Redesigning a nanobody against the cytoplasmic chaperone TorD

The target, TorD from Enterobacterales, possibly just one domain of it: MGKPMTTELSALKEAIALAGSQSELARRISKLTCTNVKQQQVWNWVNRSQKTPSKHVIAIESVTGVSRSKLRPDLYPS

The starting nanobody: QVQLVESGGGLVQAGDSLTLSCAASGRTDSLIRRGWFRQHPGKEREFVASIFVSVDVTYYADSVKGRFTISRDDVKNMVYLQMNSLKPEDTAVYYCAALTPISGSRPAEYEEYWGQGTQVTVSS

Here is the predicted structure of the unmutated complex.
Amino acid sequence: MGKPMTTELSALKEAIALAGSQSELARRISKLTCTNVKQQQVWNWVNRSQKTPSKHVIAIESVTGVSRSKLRPDLYPS
Amino acid sequence: QVQLVESGGGLVQAGDSLTLSCAASGRTDSLIRRGWFRQHPGKEREFVASIFVSVDVTYYADSVKGRFTISRDDVKNMVYLQMNSLKPEDTAVYYCAALTPISGSRPAEYEEYWGQGTQVTVSS
């Protein structure tokens, strides 16, 4: 809790806000990727990993418009 | 506005390999995700594999991981499903699918396009 918020975490939180909630982001990812992403996984991304999982970066960009280079600049430099 | 046509299905023996092809035509420049689904007799259509058009991000059903590989050829507007180590339980009608984003939607909504299907039969 004492760390400054990273660019990656800020982008992930923006994506969640654009989707409406963690539950809604999970539902939209699941529909787009044909996987079973749960709200708890999104909570873990925010609160434990503090970054978007590499597996879902493109899906989250597609759903929310938050760019892959903002979500994971280490994987998608612009 | 997008037409999808599958090919490459047929009758093979268990352990064989087979490659399915999916040709896309029409307004293909906005496609975001291509994929394969299959329908076993008397069952609902189930997911097999998908690939995003702009990058090689792939997803697979657990039942086909390690045996099936999805790939794309952007020049030909083709998507392929390489099926190795086929089993009788892979017997199904295989459908090609594609998504295009609905312009202006936020969060994004998508239109779905489907082919007519190609039969794969794996005898024991």
């Amino acid at each position: 809790m004492g760390k400054p918020m990273t660019t990656e975490l800020s982008a992930l939180k923006e994506a969640i806000a654009l989707a409406g909630s963690q539950s809604e982001l999970a539902r939209r990812i699941s529909k787009l990727t044909c996987t079973n992403v749960k709200q708890q996984q999104v909570w873990n991304w925010v609160n434990r990993s503090q970054k978007t999982p590499s597996k879902h970066v493109i899906a989250i960009e597609s759903v929310t418009g938050v760019s892959r280079s903002k979500l994971r600049p280490d994987l998608y430099p612009s | 506005q997008v037409q999808l046509v599958e090919s490459g299905g047929g009758l093979v023996q268990a352990g064989d390999s087979l490659t399915l092809s999916c040709a896309a035509s029409g307004r293909t420049d906005s496609l975001i995700r291509r994929g394969w689904f299959r329908q076993h007799p008397g069952k609902e259509r189930e997911f097999v594999a998908s690939i995003f058009v702009s990058v090689d991000v792939t997803y697979y059903a657990d039942s086909v991981k390690g045996r099936f590989t999805i790939s794309r050829d952007d020049v030909k507007n083709m998507v392929y499903l390489q099926m190795n180590s086929l089993k009788p339980e892979d017997t199904a009608v295989y459908y090609c699918a594609a998504l295009t984003p609905i312009s202006g939607s936020r969060p994004a909504e998508y239109e779905e396009y489907w082919g007519q299907g190609t039969q794969v039969t794996v005898s024991s």

The site is mostly helical, with adjoining loops. The nanobody's CDR2 lies against target Leu32, Thr33, Thr35 and the stretch from Lys55 to Ala59, while CDR3 meets Ala19, Arg28, Leu32, Ser62 and Val63. Both chains are numbered sequentially, not by an antibody scheme. Every structure and effect on binding here comes from computation, not experiment. Changes are always in the nanobody, and the residues they touch are the target's.

We begin with the starting design as the running best, and with Pro107Tyr in CDR3, where the proline rests against Ala19, Arg28 and Val63. The change is predicted to be highly damaging. No reliable pose emerges, perhaps because tyrosine is too bulky or the loop needs proline's rigidity.

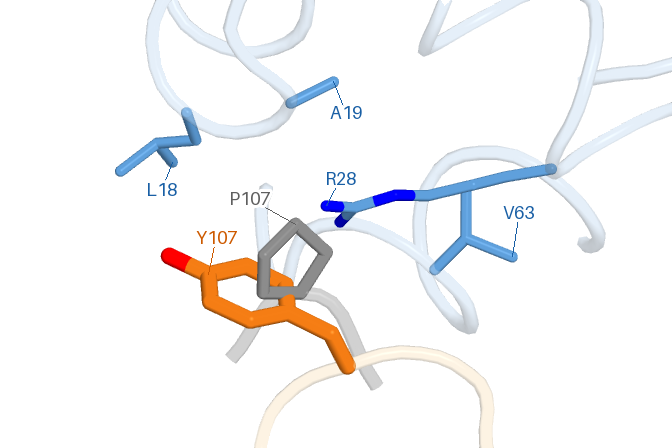
Pro107Tyr near target Leu18, Ala19, Arg28 and Val63, with the old side chain gray, the new one orange and the target blue. Dashes in these pictures mark polar contacts in a single prediction; the description keeps to bonds found in a majority of the models.

Pro107Gln gives the same spot a slimmer, polar side chain. Predicted affinity is much lower. The placement is again uncertain, so aromatic bulk is probably not the whole explanation.

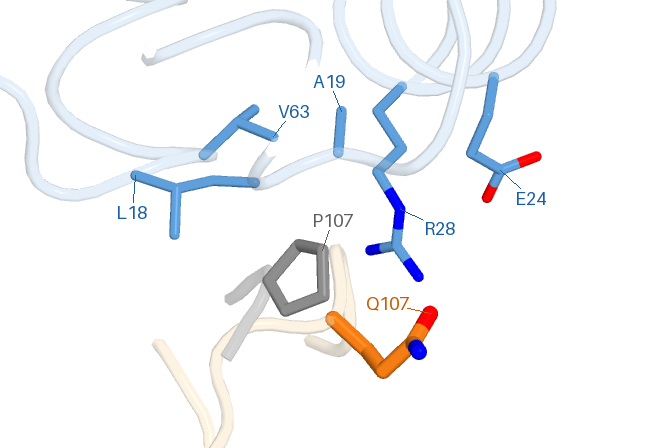
Pro107Gln, laid onto the earlier pose, near target Ala19, Glu24, Arg28 and Val63.

Pro107Ala offers those same neighbours just a methyl group. The predicted effect is strongly negative, with no dependable pose. Alanine should fit easily, which suggests that proline's ring matters, for packing or for holding the backbone in shape.

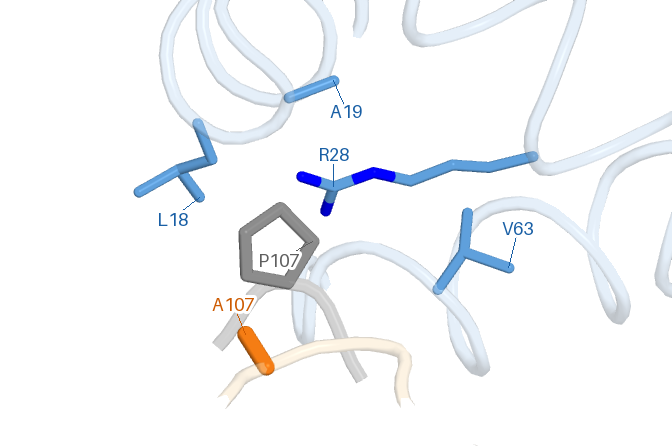
Pro107Ala near target Leu18, Ala19, Arg28 and Val63.

Phe52Tyr adds a hydroxyl to a CDR2 ring that nestles against Leu32, Ile58 and Ala59. Predicted binding is greatly reduced. The complex cannot be modelled with confidence; this nonpolar patch may have neither room nor a partner for a hydroxyl.

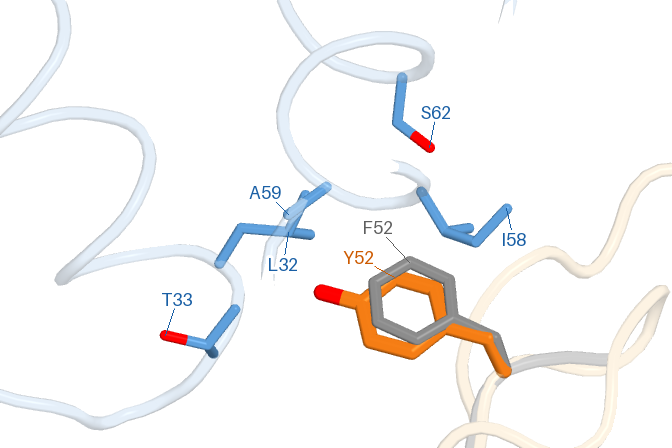
Phe52Tyr, laid onto the earlier pose, near target Leu32, Ile58 and Ala59.

Val55Gln replaces a CDR2 valine that leans on Ile58. This is predicted to be deleterious. Glutamine still touches Ile58 and reaches Tyr76, but binder Pro107 loses Ala19. A compact hydrocarbon probably suits Ile58 better than a flexible amide does.

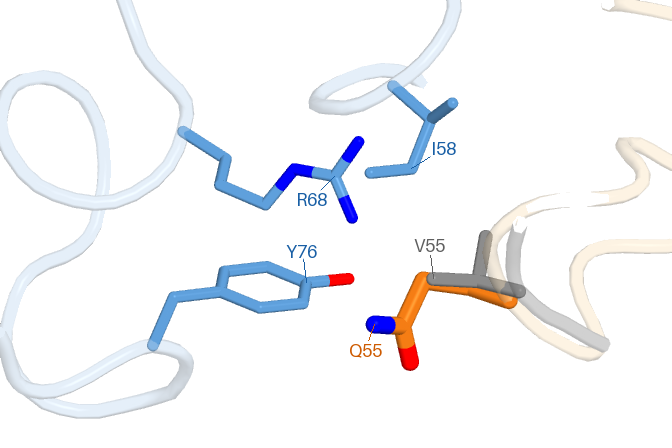
Val55Gln near target Ile58, Arg68 and Tyr76.

In CDR1, Ile32His alters a residue that only grazes Ser62. Predicted affinity is lower, and the pose becomes uncertain. So faint a contact does not explain the loss.

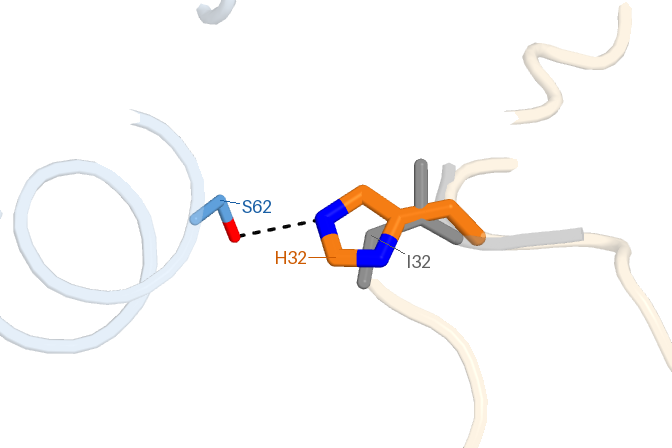
Ile32His near target Ser62.

Ala108Phe enlarges a CDR3 residue that touches Val63 and hydrogen bonds through its backbone to Arg28 and to Val63's backbone. The change is predicted to be beneficial, and this variant becomes the running best. Phenylalanine keeps only the backbone bond to Val63, and binder Tyr59 loses its packing against Lys55, but binder Arg106 now lies against Leu18, Thr64 and Gly65. The gain may come from a shift of the loop rather than from the ring itself.

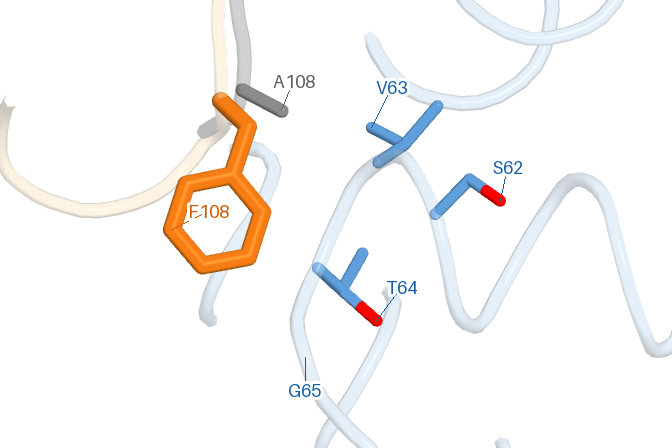
Ala108Phe near target Ser62, Val63, Thr64 and Gly65.

Next, Val57Gln and Arg106Asp come together. Val57 in CDR2 touches Ile58, and Arg106 has the contacts just described, plus a hydrogen bond to Thr64's backbone. The pair is predicted to be very damaging, and no credible pose results. Either an amide beside Ile58 or a short acid beside Leu18 could be responsible.

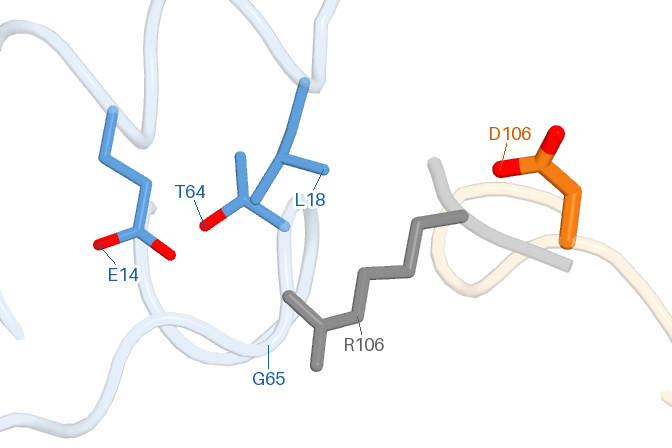
Arg106Asp, laid onto the earlier pose, near target Glu14, Leu18, Thr64 and Gly65.

Phe52Tyr returns, now alongside Phe108, with the original ring still against Leu32, Ile58 and Ala59. Predicted affinity is far lower. The pose is unreliable here too, so the hydroxyl seems unwelcome in both backgrounds.

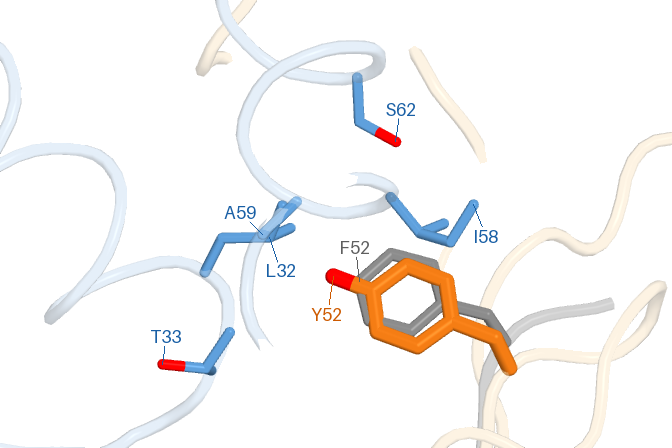
Phe52Tyr near target Leu32, Thr33, Ile58, Ala59 and Ser62.

Phe52Leu presents that patch with a smaller hydrophobic side chain. The predicted effect is sharply negative, without a trustworthy pose. Taken with tyrosine, this suggests that the site needs phenylalanine's shape as well as its nonpolar character.

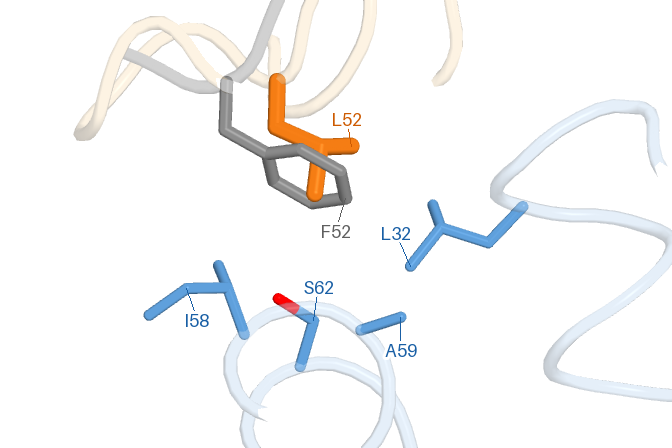
Phe52Leu near target Leu32, Ile58, Ala59 and Ser62.

Ser50Arg lengthens a CDR2 residue that just brushes Thr33. It is predicted to be strongly deleterious. No convincing pose is found, plausibly because a long, charged side chain is hard to bury here.

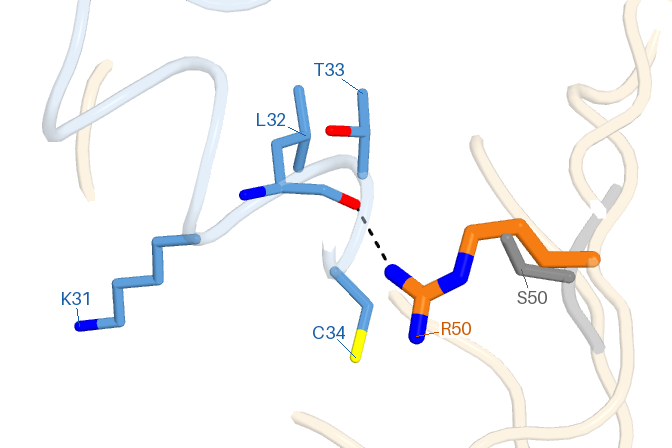
Ser50Arg near target Lys31, Leu32, Thr33 and Cys34.

Arg106Ile is paired with Phe108Ala, which restores the original alanine. Going in, Arg106 meets Leu18, Thr64 and Gly65, and Phe108 bonds to Val63 through the backbone. Predicted binding is improved, making this the running best. Ile106 rests on Leu18 and Thr64, and Ala108 recovers its Arg28 bond and Val63 packing. Binder Tyr110 gains hydrogen bonds to Ser62 and Val63's backbone, while Pro107 loses Val63. This step does not separate the changes, but only Ile106 now differs from the start, which suggests that a nonpolar side chain suits Leu18.

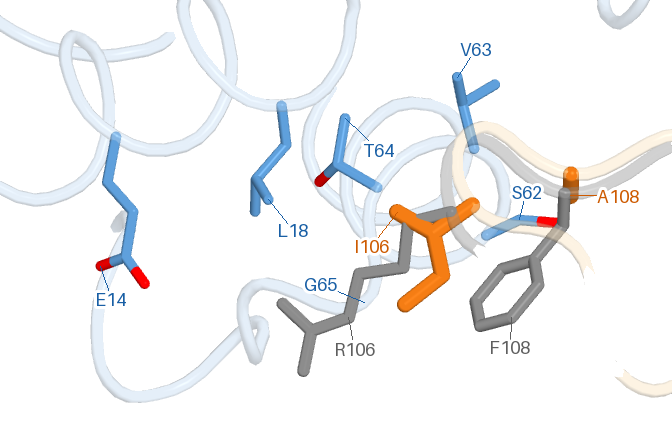
Arg106Ile and Phe108Ala near target Leu18, Val63, Thr64 and Gly65.

Pro107Val and Glu109Lys alter the proline against Ala19 and Arg28, and the CDR3 glutamate that forms a salt bridge with Arg28. Predicted affinity is much lower, and the placement is in doubt. Lysine would be expected to repel Arg28, but losing the proline could be enough by itself.

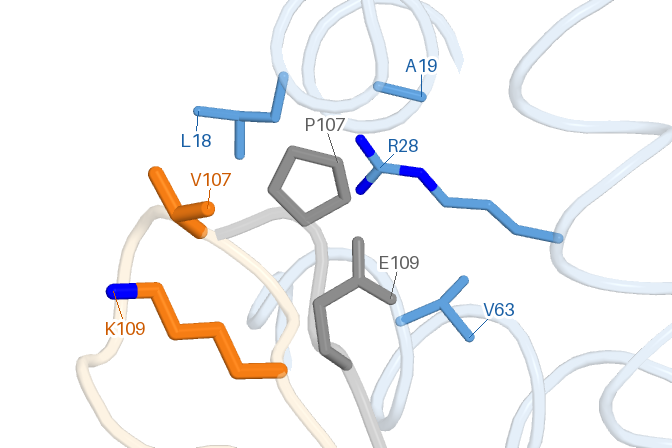
Pro107Val and Glu109Lys near target Leu18, Ala19, Arg28 and Val63.

Ser50Leu revisits the serine at the fringe of Thr33. It is predicted to be highly advantageous, and the variant becomes the running best. Leucine fits against Thr33 and Cys34, though binder Ile106 loses Thr64. It probably fills space that serine leaves empty, without arginine's length and charge.

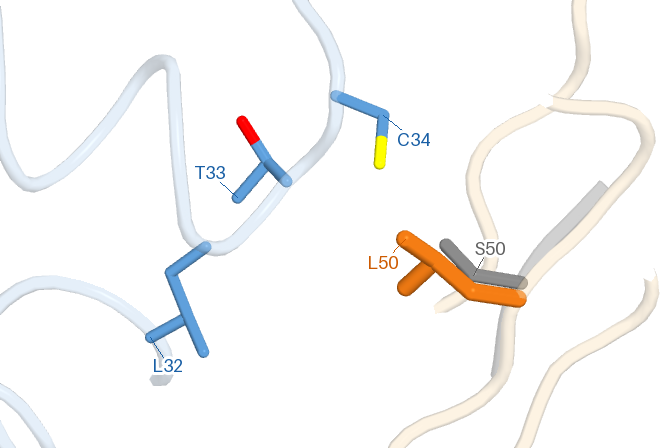
Ser50Leu near target Leu32, Thr33 and Cys34.

Tyr59Trp changes a CDR2 residue that lies against Thr33, Thr35, Lys55 and His56, hydrogen bonding to His56 and the Lys55 backbone. Predicted binding is greatly reduced. Tryptophan keeps the same neighbours but neither bond, so tyrosine's hydroxyl appears to supply what a larger ring cannot.

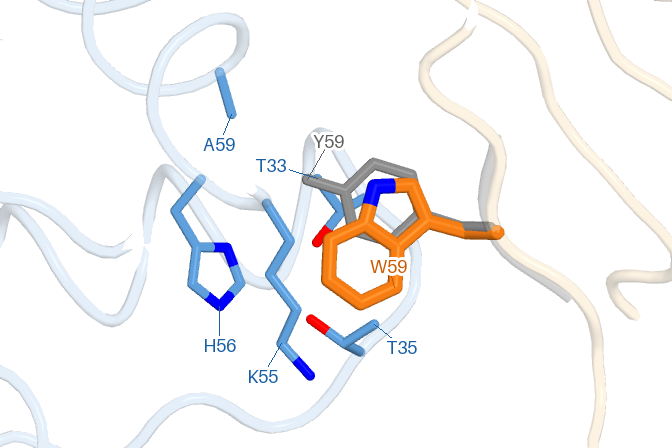
Tyr59Trp near target Thr33, Thr35, Lys55 and His56.

Ser54Asp comes with Tyr110Ile. Ser54 in CDR2 has no stable contact, while Tyr110 in CDR3 covers Leu32 and hydrogen bonds to Ser62's backbone. The predicted effect is strongly negative. Asp54 also finds no lasting partner, Ile110 only skims Lys31, and binder Pro107 and Ala108 lose packing against Ala19 and Val63, respectively. Removing the tyrosine is the likelier cause, though it is not tested alone.

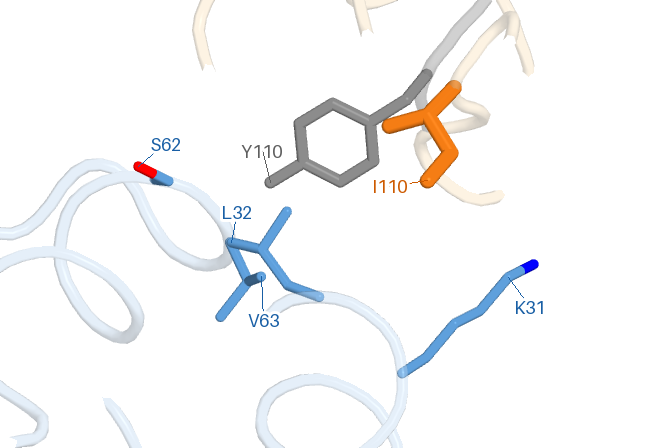
Tyr110Ile near target Lys31, Leu32, Ser62 and Val63.

Leu50Ser and Phe52Leu shrink the residue against Thr33 and Cys34 and the one against Leu32, Thr33, Ile58 and Ala59. Together they are predicted to be severely damaging. No reliable pose remains, and both probably contribute, since each side chain is the less favored choice in an earlier single change.

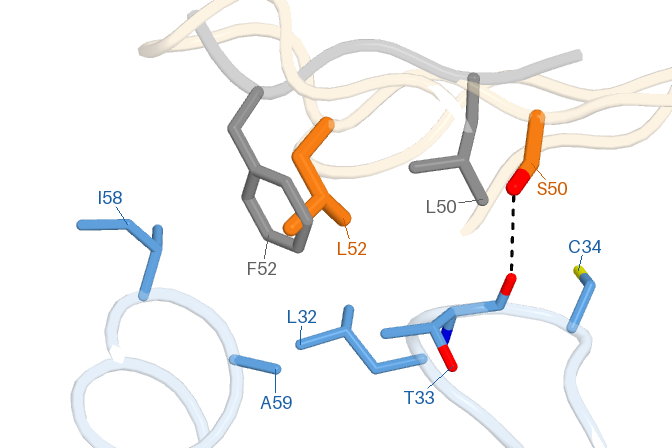
Leu50Ser and Phe52Leu near target Leu32, Thr33, Cys34, Ile58 and Ala59.

The overall best carries Ser50Leu and Arg106Ile, with a confidently modelled interface and much higher predicted affinity than the start. Ile106 is no longer among its clear contacts, so that residue's role is less certain.

Its sequence: QVQLVESGGGLVQAGDSLTLSCAASGRTDSLIRRGWFRQHPGKEREFVALIFVSVDVTYYADSVKGRFTISRDDVKNMVYLQMNSLKPEDTAVYYCAALTPISGSIPAEYEEYWGQGTQVTVSS

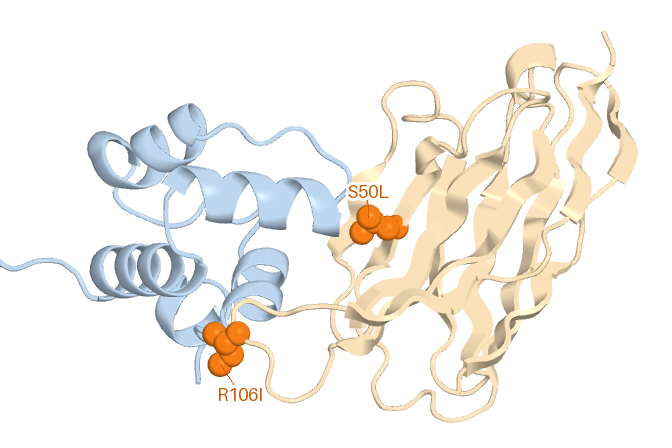
The final complex, with the target pale blue, the nanobody pale orange and the side chains that differ from the start as orange spheres.

So what does this target want? The predictions favor closely fitted nonpolar side chains in CDR2: leucine at binder position 50 against target Thr33 and Cys34, phenylalanine at 52 against Leu32, Ile58 and Ala59, and valine at 55 against Ile58. Binder Phe37 and Phe47 also contact Cys34, and Arg33 bonds to Leu32's backbone, though these go untested. Binder Tyr59 is favored, apparently for its hydrogen bonds to Lys55 and His56.

In CDR3, the predictions favor proline at 107 and, more tentatively, isoleucine at 106, while 108 accepts alanine or phenylalanine. They also support keeping Glu109 opposite target Arg28 and Tyr110 against target Leu32 and Ser62, although both are changed only in pairs. They argue against replacing Pro107, making Phe52 larger or smaller, trading Tyr59 for tryptophan, or introducing histidine at binder position 32, arginine at 50 or glutamine at 55.